Client: The site I'm looking at has a phenylalanine on a strand, near a tryptophan on a helix. It belongs to BolA, a cell division protein from Pseudomonadota.

The target sequence is: MSVQSTIENKLNEALKPAFLEVVNESHQHAGHAHGSTDSHFKAVIVSSAFDGVGMVARHQHVYKILAEMMNNPIHALVLKTYTAEEWQKQQG

The starting nanobody, numbered sequentially rather than by an antibody scheme, is: QVQLVESGGGSVQAGGSLRLSCAASGNFSSIYNFGWFRQAPGKEREGVAALNRRYGITYYADSVKGRFTVSLDNAKNTVYLQMNSLKPEDTALYYCAAATRRGTVGVGGEPFFNYWGQGTQVTVSA

The predicted pose of the binder on its target:
């Protein structure tokens, strides 16, 4: 099971999101190299689990779900967290 | 473009079973998620089941968990909803939906489904 699919499975199980997209960005950063494969990820998460929850608390929750993977192998994880309402307002 | 055609609806007594089919045509390679939704008279449409094509991950509404099973036949580009132990409260118009956006879409992700079938009626009598 890949690192990306493991992240996806853990987040889907814990947060049951309306939408989840996980992107491996290990090769897309400025300077073109970030060391090893499977080191840098971005996650877009739309979930009712974030209703009434502040941004710091949302991110702490996600990091807790993925705790065993942080620093082995995940070096960097960019989070974009939304409620359904927030997502719709961003779309316009 | 993607087109979805549902079939398999009908009338059944409580405790019975039905299998819904949804044949997908058009740009099949663009479909990342399938969903089944239902709308009973006077109620809002609700997600029943969803399936991620890439990983085969399935999601179910709590009200149907353990009774309904969503599955995909990639060779036929057809998604199924097996409905067992049917109850009168399952009576609704059932819609098949597809999402062509990358990512995983769960049963609460109705806005992320951009293609919809016409629906097939399921009626469960007491």
């Amino acid at each position: 099971m890949s690192v990306q699919s493991t992240i996806e499975n853990k987040l889907n199980e814990a947060l049951k999101p309306a939408f989840l997209e996980v992107v491996n960005e290990s090769h897309q950063h400025a300077g073109h190299a970030h060391g090893s494969t499977d080191s840098h990820f971005k996650a877009v998460i739309v979930s009712s689990a974030f209703d009434g929850v502040g941004m710091v608390a949302r991110h702490q929750h996600v990091y807790k779900i993925l705790a065993e993977m942080m620093n082995n192998p995940i070096h960097a994880l960019v989070l974009k967290t939304y409620t359904a309402e927030e997502w719709q307002k961003q779309q316009g | 473009q993607v087109q979805l055609v549902e079939s398999g609806g009908g009338s059944v007594q409580a405790g019975g079973s039905l299998r819904l089919s949804c044949a997908a045509s058009g740009n099949f390679s663009s479909i990342y998620n399938f969903g089944w939704f239902r709308q009973a008279p006077g109620k809002e449409r609700e997600g029943v089941a969803a399936l991620n094509r890439r990983y085969g991950i399935t999601y179910y509404a709590d009200s149907v968990k353990g009774r309904f099973t969503v599955s995909l036949d990639n060779a036929k580009n057809t998604v199924y909803l097996q409905m067992n132990s049917l109850k009168p409260e399952d009576t609704a118009l059932y819609y098949c939906a597809a999402a062509t956006r990358r990512g995983t879409v769960g049963v609460g992700g109705e806005p992320f489904f951009n293609y919809w079938g016409q629906g097939t009626q399921v009626t469960v009598s007491a």

Consultant: That is the target's Phe19, and the nanobody's Arg101 and Phe112 rest against both it and Trp87. Binder residues Thr104 and Gly106 form backbone hydrogen bonds with target Leu20 and Ala18, while Tyr55 and Tyr59 reach the helix carrying Ser5, Glu8 and Asn12. All structures and binding changes here are computed, not measured. Each mutant is compared with the parent sequence, meaning the best design so far.

Client: What does Gly109Lys in CDR3 do?

Consultant: The modelled interface deteriorates sharply. The glycine only grazes target Ala18, yet with lysine no reliable pose emerges. The loop may need glycine's flexibility or small size here.

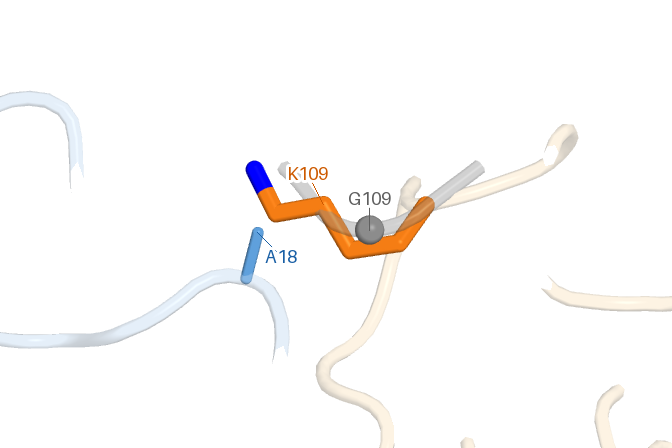
Gly109Lys near target Ala18, with the old side chain gray, the new one orange and target residues blue. In every panel, a dashed line is a polar contact in that particular model; a bond that most other predictions lack is treated as absent in the text.

Client: And Tyr55Arg, in CDR2?

Consultant: The modelled interface improves, and this becomes the parent sequence. Tyrosine lies against target Ser5 and Glu8, hydrogen bonding to the latter. Arginine keeps both contacts, forms a salt bridge with Glu8 and adds a hydrogen bond to Asn9. A positive charge seems to suit this acidic spot.

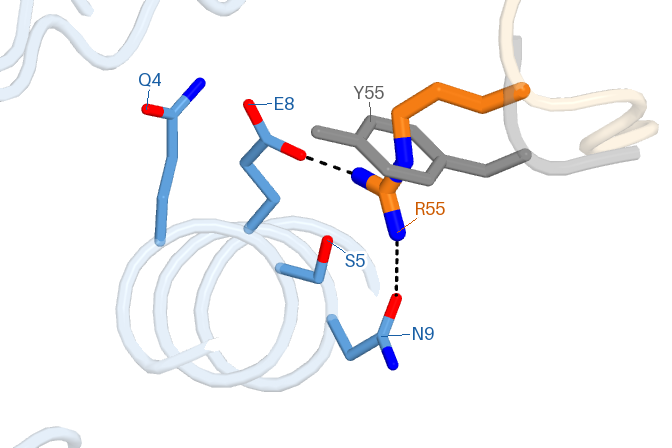
Tyr55Arg with target Gln4, Ser5, Glu8 and Asn9.

Client: What about Arg102Ser in CDR3?

Consultant: It makes the modelled interface deteriorate. Arginine merely brushes target Phe19 and Glu21, whereas serine hydrogen bonds to Glu21. Losing a positive charge near that glutamate may cost more than the bond returns.

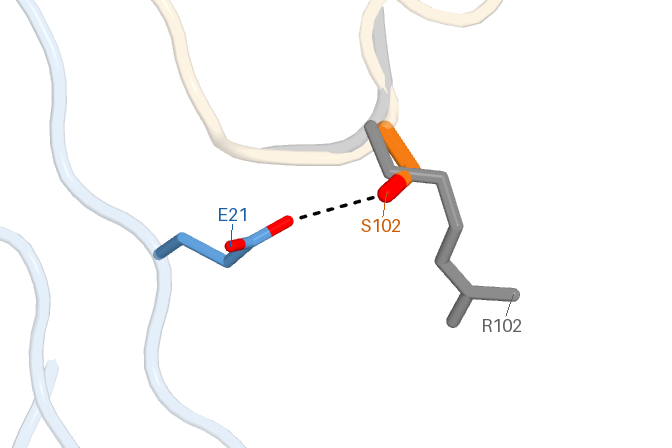
Arg102Ser beside target Glu21.

Client: Next door, Arg101Tyr?

Consultant: The modelled interface deteriorates, so Arg101 stays. Arginine spans the target's Phe19 and Trp87, but tyrosine reaches only Phe19. A long, flexible, cationic side chain probably fits this aromatic pair better.

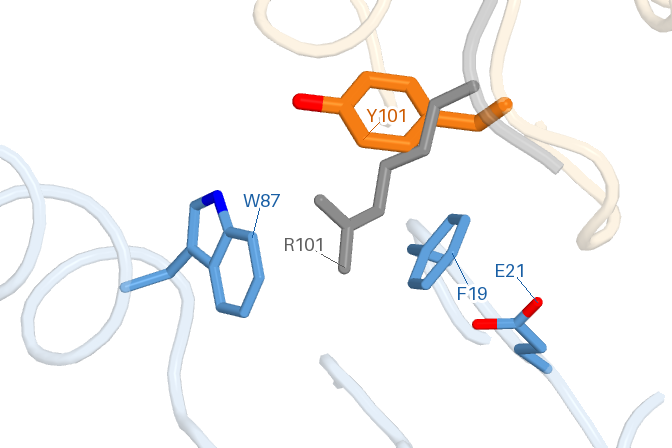
Arg101Tyr with target Phe19, Glu21 and Trp87.

Client: How does Val105Leu fare in the same loop?

Consultant: The modelled interface deteriorates severely. Valine sits against target Phe19, and with leucine the complex cannot be placed with confidence. The position may require valine's compact, branched shape.

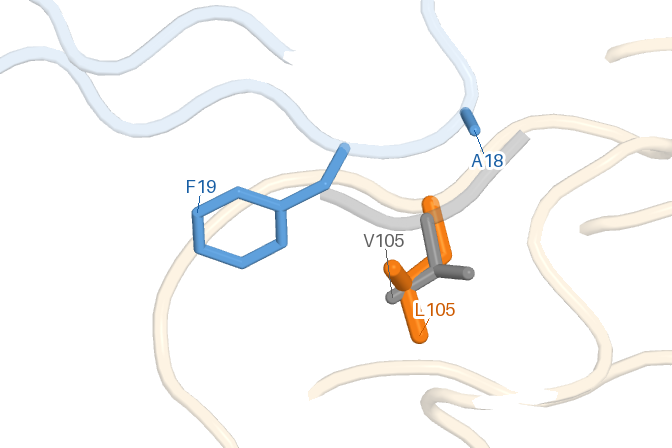
Val105Leu near target Ala18 and Phe19.

Client: What happens with Gly106Tyr?

Consultant: Here the modelled interface improves, giving a new parent sequence. The backbone bond to target Ala18 survives, and the ring spreads over Asn12, Pro17, Ala18, Phe19 and Leu20. That added surface apparently outweighs losing binder Tyr59's contacts with Asn12 and Thr104's backbone bond to Leu20.

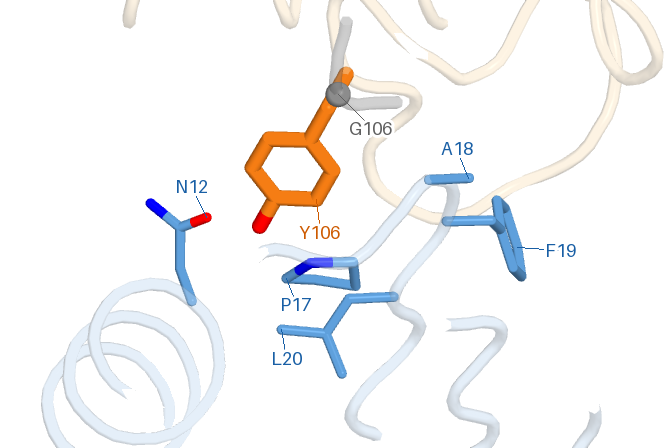
Gly106Tyr with target Asn12, Pro17, Ala18, Phe19 and Leu20.

Client: And Phe112Leu, late in CDR3?

Consultant: A large deterioration of the modelled interface follows. Phenylalanine touches target Phe19, Val46 and Trp87, while leucine misses Val46. Binder Pro111 picks up target Gln88, but in CDR2 Arg54 loses a salt bridge to Glu8, and Arg55 loses packing with Glu8 and its bond to Asn9. The smaller side chain may let the whole nanobody shift.

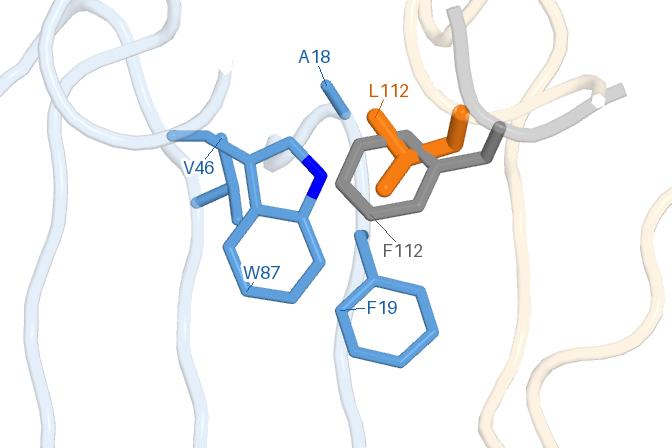
Phe112Leu with target Ala18, Phe19, Val46 and Trp87.

Client: What does Gly109Val give?

Consultant: The modelled interface deteriorates steeply. Valine makes no lasting target contact, and the loop's contacts rearrange: Arg102 meets target Glu21, Val107 engages Ala18, and Tyr106 leaves Phe19. Together with the lysine result, this suggests that the loop's shape depends on glycine.

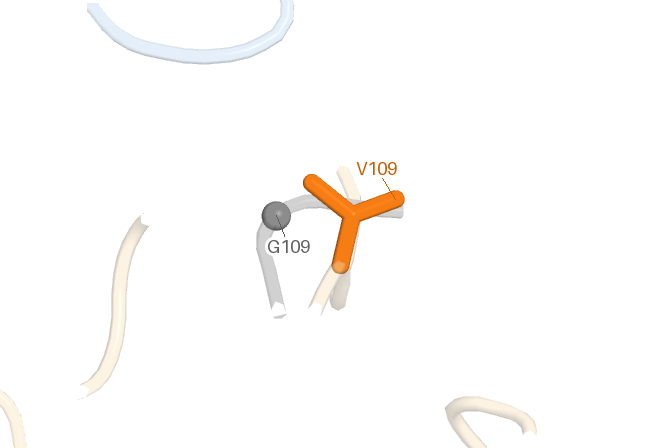
Gly109Val, with the old binder laid onto the new pose and no target residue close enough to draw.

Client: How about Thr104Ile, also in CDR3?

Consultant: The modelled interface improves, and the substitution joins the parent sequence. Threonine's backbone bond to target Leu20, seen again in the parent's model, persists with isoleucine. The new side chain also leans on Glu8, plausibly its hydrocarbon stretch, while binder Arg55 gives up packing there but keeps its salt bridge.

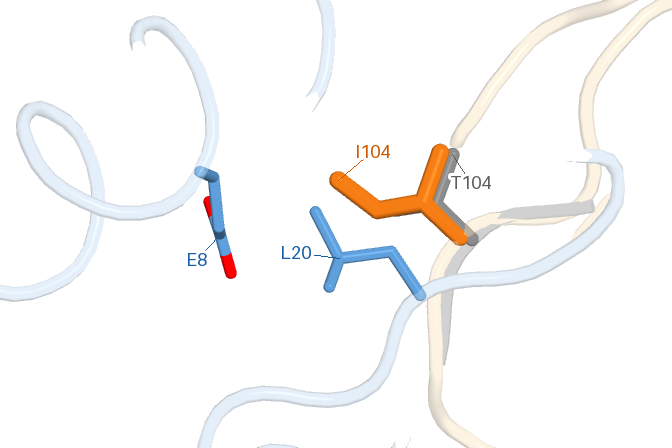
Thr104Ile with target Glu8 and Leu20.

Client: And its isomer, Ile104Leu?

Consultant: With leucine the modelled interface deteriorates. The local contacts with target Glu8 and Leu20 remain, but binder Arg54 loses its salt bridge and Arg55 lets go of Ser5 and Asn9. Moving the branch point may disturb how CDR2 meets the helix.

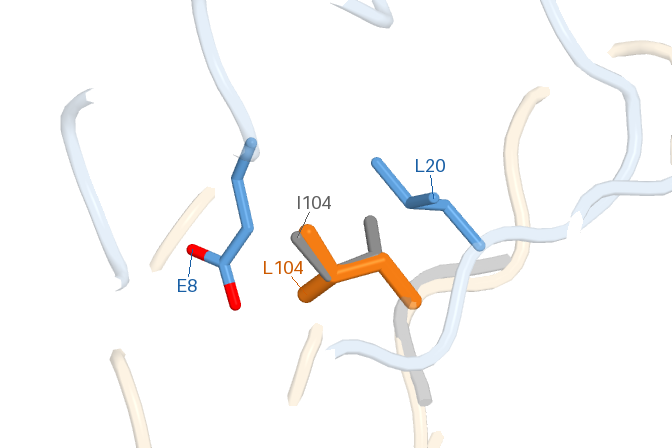
Ile104Leu with target Glu8 and Leu20.

Client: What about Ile104Phe?

Consultant: The modelled interface deteriorates greatly. Phenylalanine makes the same contacts with target Glu8 and Leu20, so these offer no explanation. The ring may simply be too bulky.

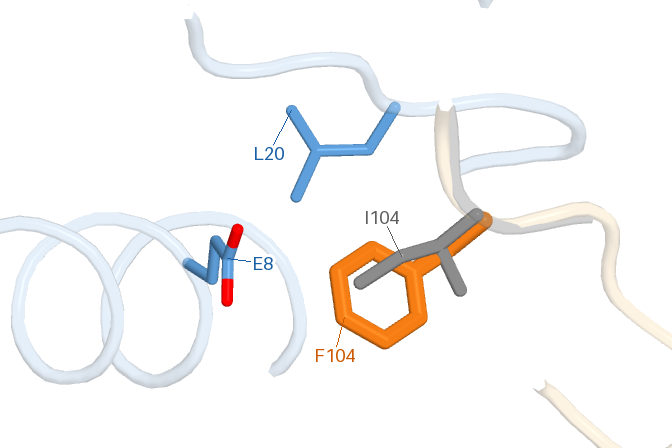
Ile104Phe with target Glu8 and Leu20.

Client: What comes of Phe112Tyr?

Consultant: The modelled interface deteriorates, and Phe112 is retained. Tyrosine still touches target Phe19, Val46 and Trp87, and even adds a hydrogen bond to Trp87. One possibility is that a hydroxyl is costly to bury in this hydrophobic patch.

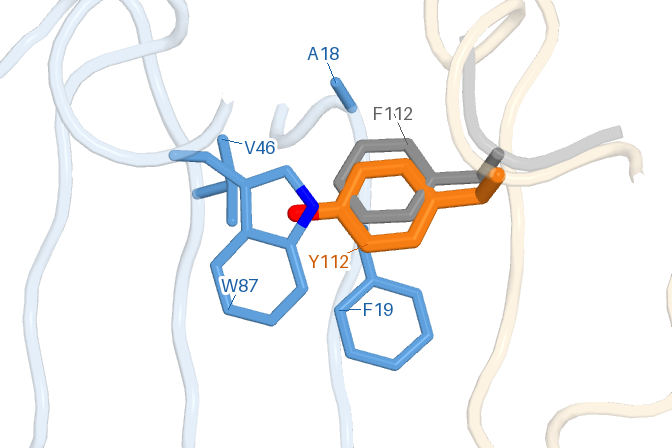
Phe112Tyr with target Ala18, Phe19, Val46 and Trp87.

Client: And the reversion Tyr106Gly?

Consultant: It causes the modelled interface to deteriorate. The backbone bond to target Ala18 holds and binder Tyr59 regains its bond to Asn12, but the ring's broad coverage is gone. That supports a contribution from the side chain itself.

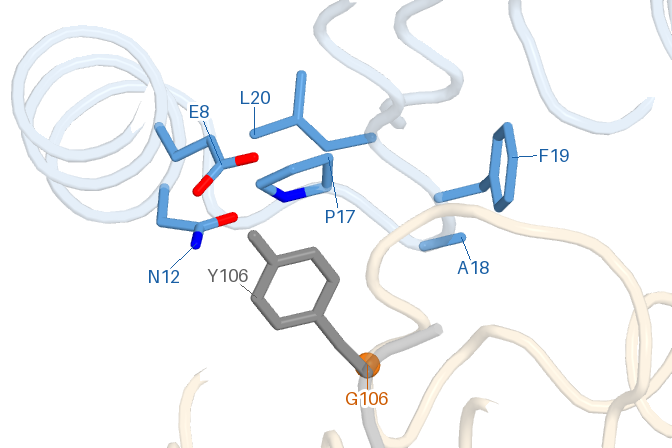
Tyr106Gly with target Glu8, Asn12, Pro17, Ala18, Phe19 and Leu20.

Client: What about reverting with Arg55Tyr?

Consultant: The modelled interface deteriorates markedly. Tyrosine touches and hydrogen bonds to target Glu8, but the salt bridge and the contacts with Ser5 and Asn9 vanish. Binder Arg54 loses its salt bridge too, so Arg55 may help position its neighbour.

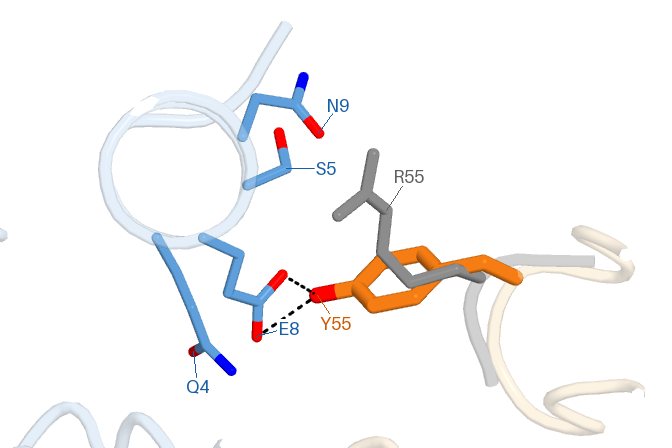
Arg55Tyr with target Gln4, Ser5, Glu8 and Asn9.

Client: How does Ile104Tyr turn out?

Consultant: The deterioration in the modelled interface is large. Tyrosine keeps isoleucine's contacts with target Glu8 and Leu20 and adds a hydrogen bond to Glu8. As with phenylalanine, the contacts don't account for the result, though both hint that a ring fits poorly.

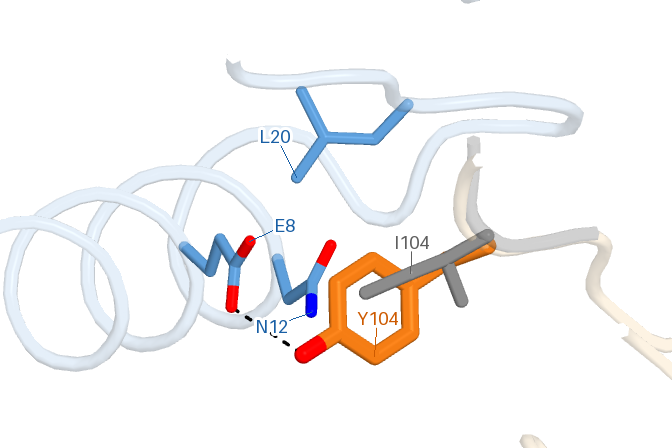
Ile104Tyr with target Glu8, Asn12 and Leu20.

Client: And Arg101Val?

Consultant: The modelled interface deteriorates. Like tyrosine, valine keeps target Phe19 but misses Trp87. Binder Arg54 also loses its salt bridge, and Arg55 its contacts with Ser5 and Asn9. Reaching Trp87 seems to matter.

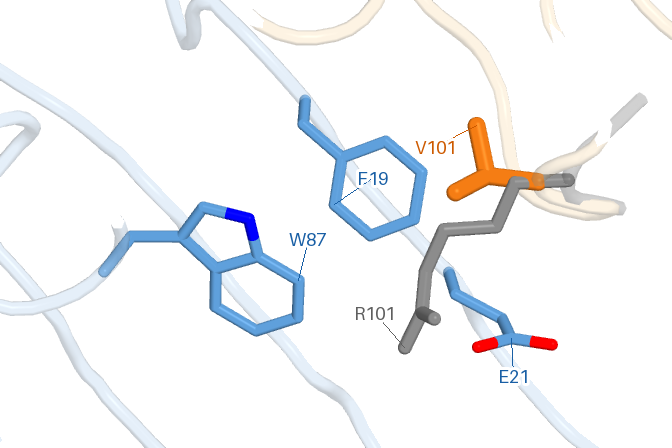
Arg101Val with target Phe19, Glu21 and Trp87.

Client: What does Val105Pro do?

Consultant: The modelled interface deteriorates drastically. The parent's valine lies against target Phe19, but proline yields no trustworthy pose. It restricts the backbone and removes an amide hydrogen, which may distort the stretch that pairs with the target's strand.

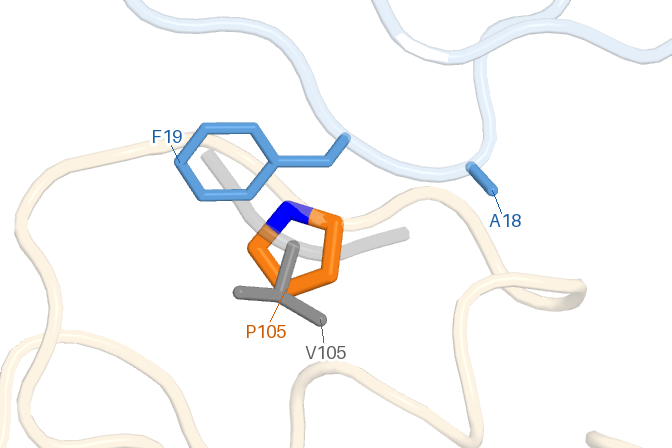
Val105Pro near target Ala18 and Phe19.

Client: Which design comes out best overall?

Consultant: The one carrying Tyr55Arg/Thr104Ile/Gly106Tyr. Its modelled interface is confidently predicted and improves greatly on the start.

Its sequence is: QVQLVESGGGSVQAGGSLRLSCAASGNFSSIYNFGWFRQAPGKEREGVAALNRRRGITYYADSVKGRFTVSLDNAKNTVYLQMNSLKPEDTALYYCAAATRRGIVYVGGEPFFNYWGQGTQVTVSA

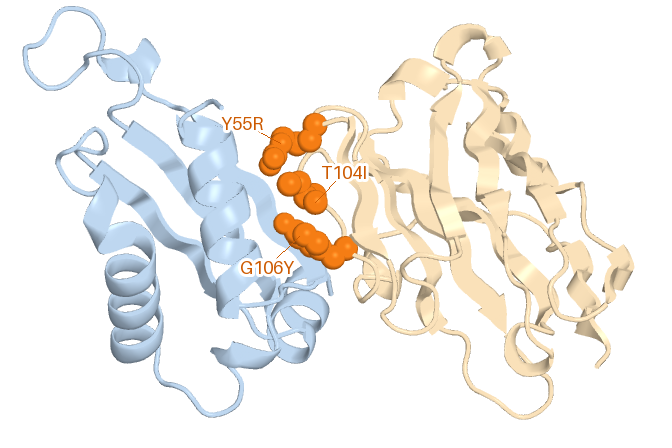
The final complex, with the target pale blue, the binder pale orange and side chains that differ from the start as orange spheres.

Client: So what does this target want from a binder?

Consultant: The predictions favor covering the target's Phe19 with several CDR3 side chains: a long arginine at 101 that also reaches Trp87, a compact valine at 105, and a phenylalanine at 112 that extends to Val46 and Trp87. They favor backbone pairing with target Leu20 and Ala18, with isoleucine at binder position 104 and a broad tyrosine ring at 106. On the helix, they favor positive charge, with binder Arg54 and Arg55 both bridging to Glu8.

They also favor keeping the binder's Gly109 and Arg102, although these hardly touch the target. Avoid rings at 104, and be wary of seemingly mild changes to leucine at 104, 105 or 112. Nor is an extra hydrogen bond enough: serine at 102 and tyrosine at 104 or 112 each add one, yet predicted binding weakens.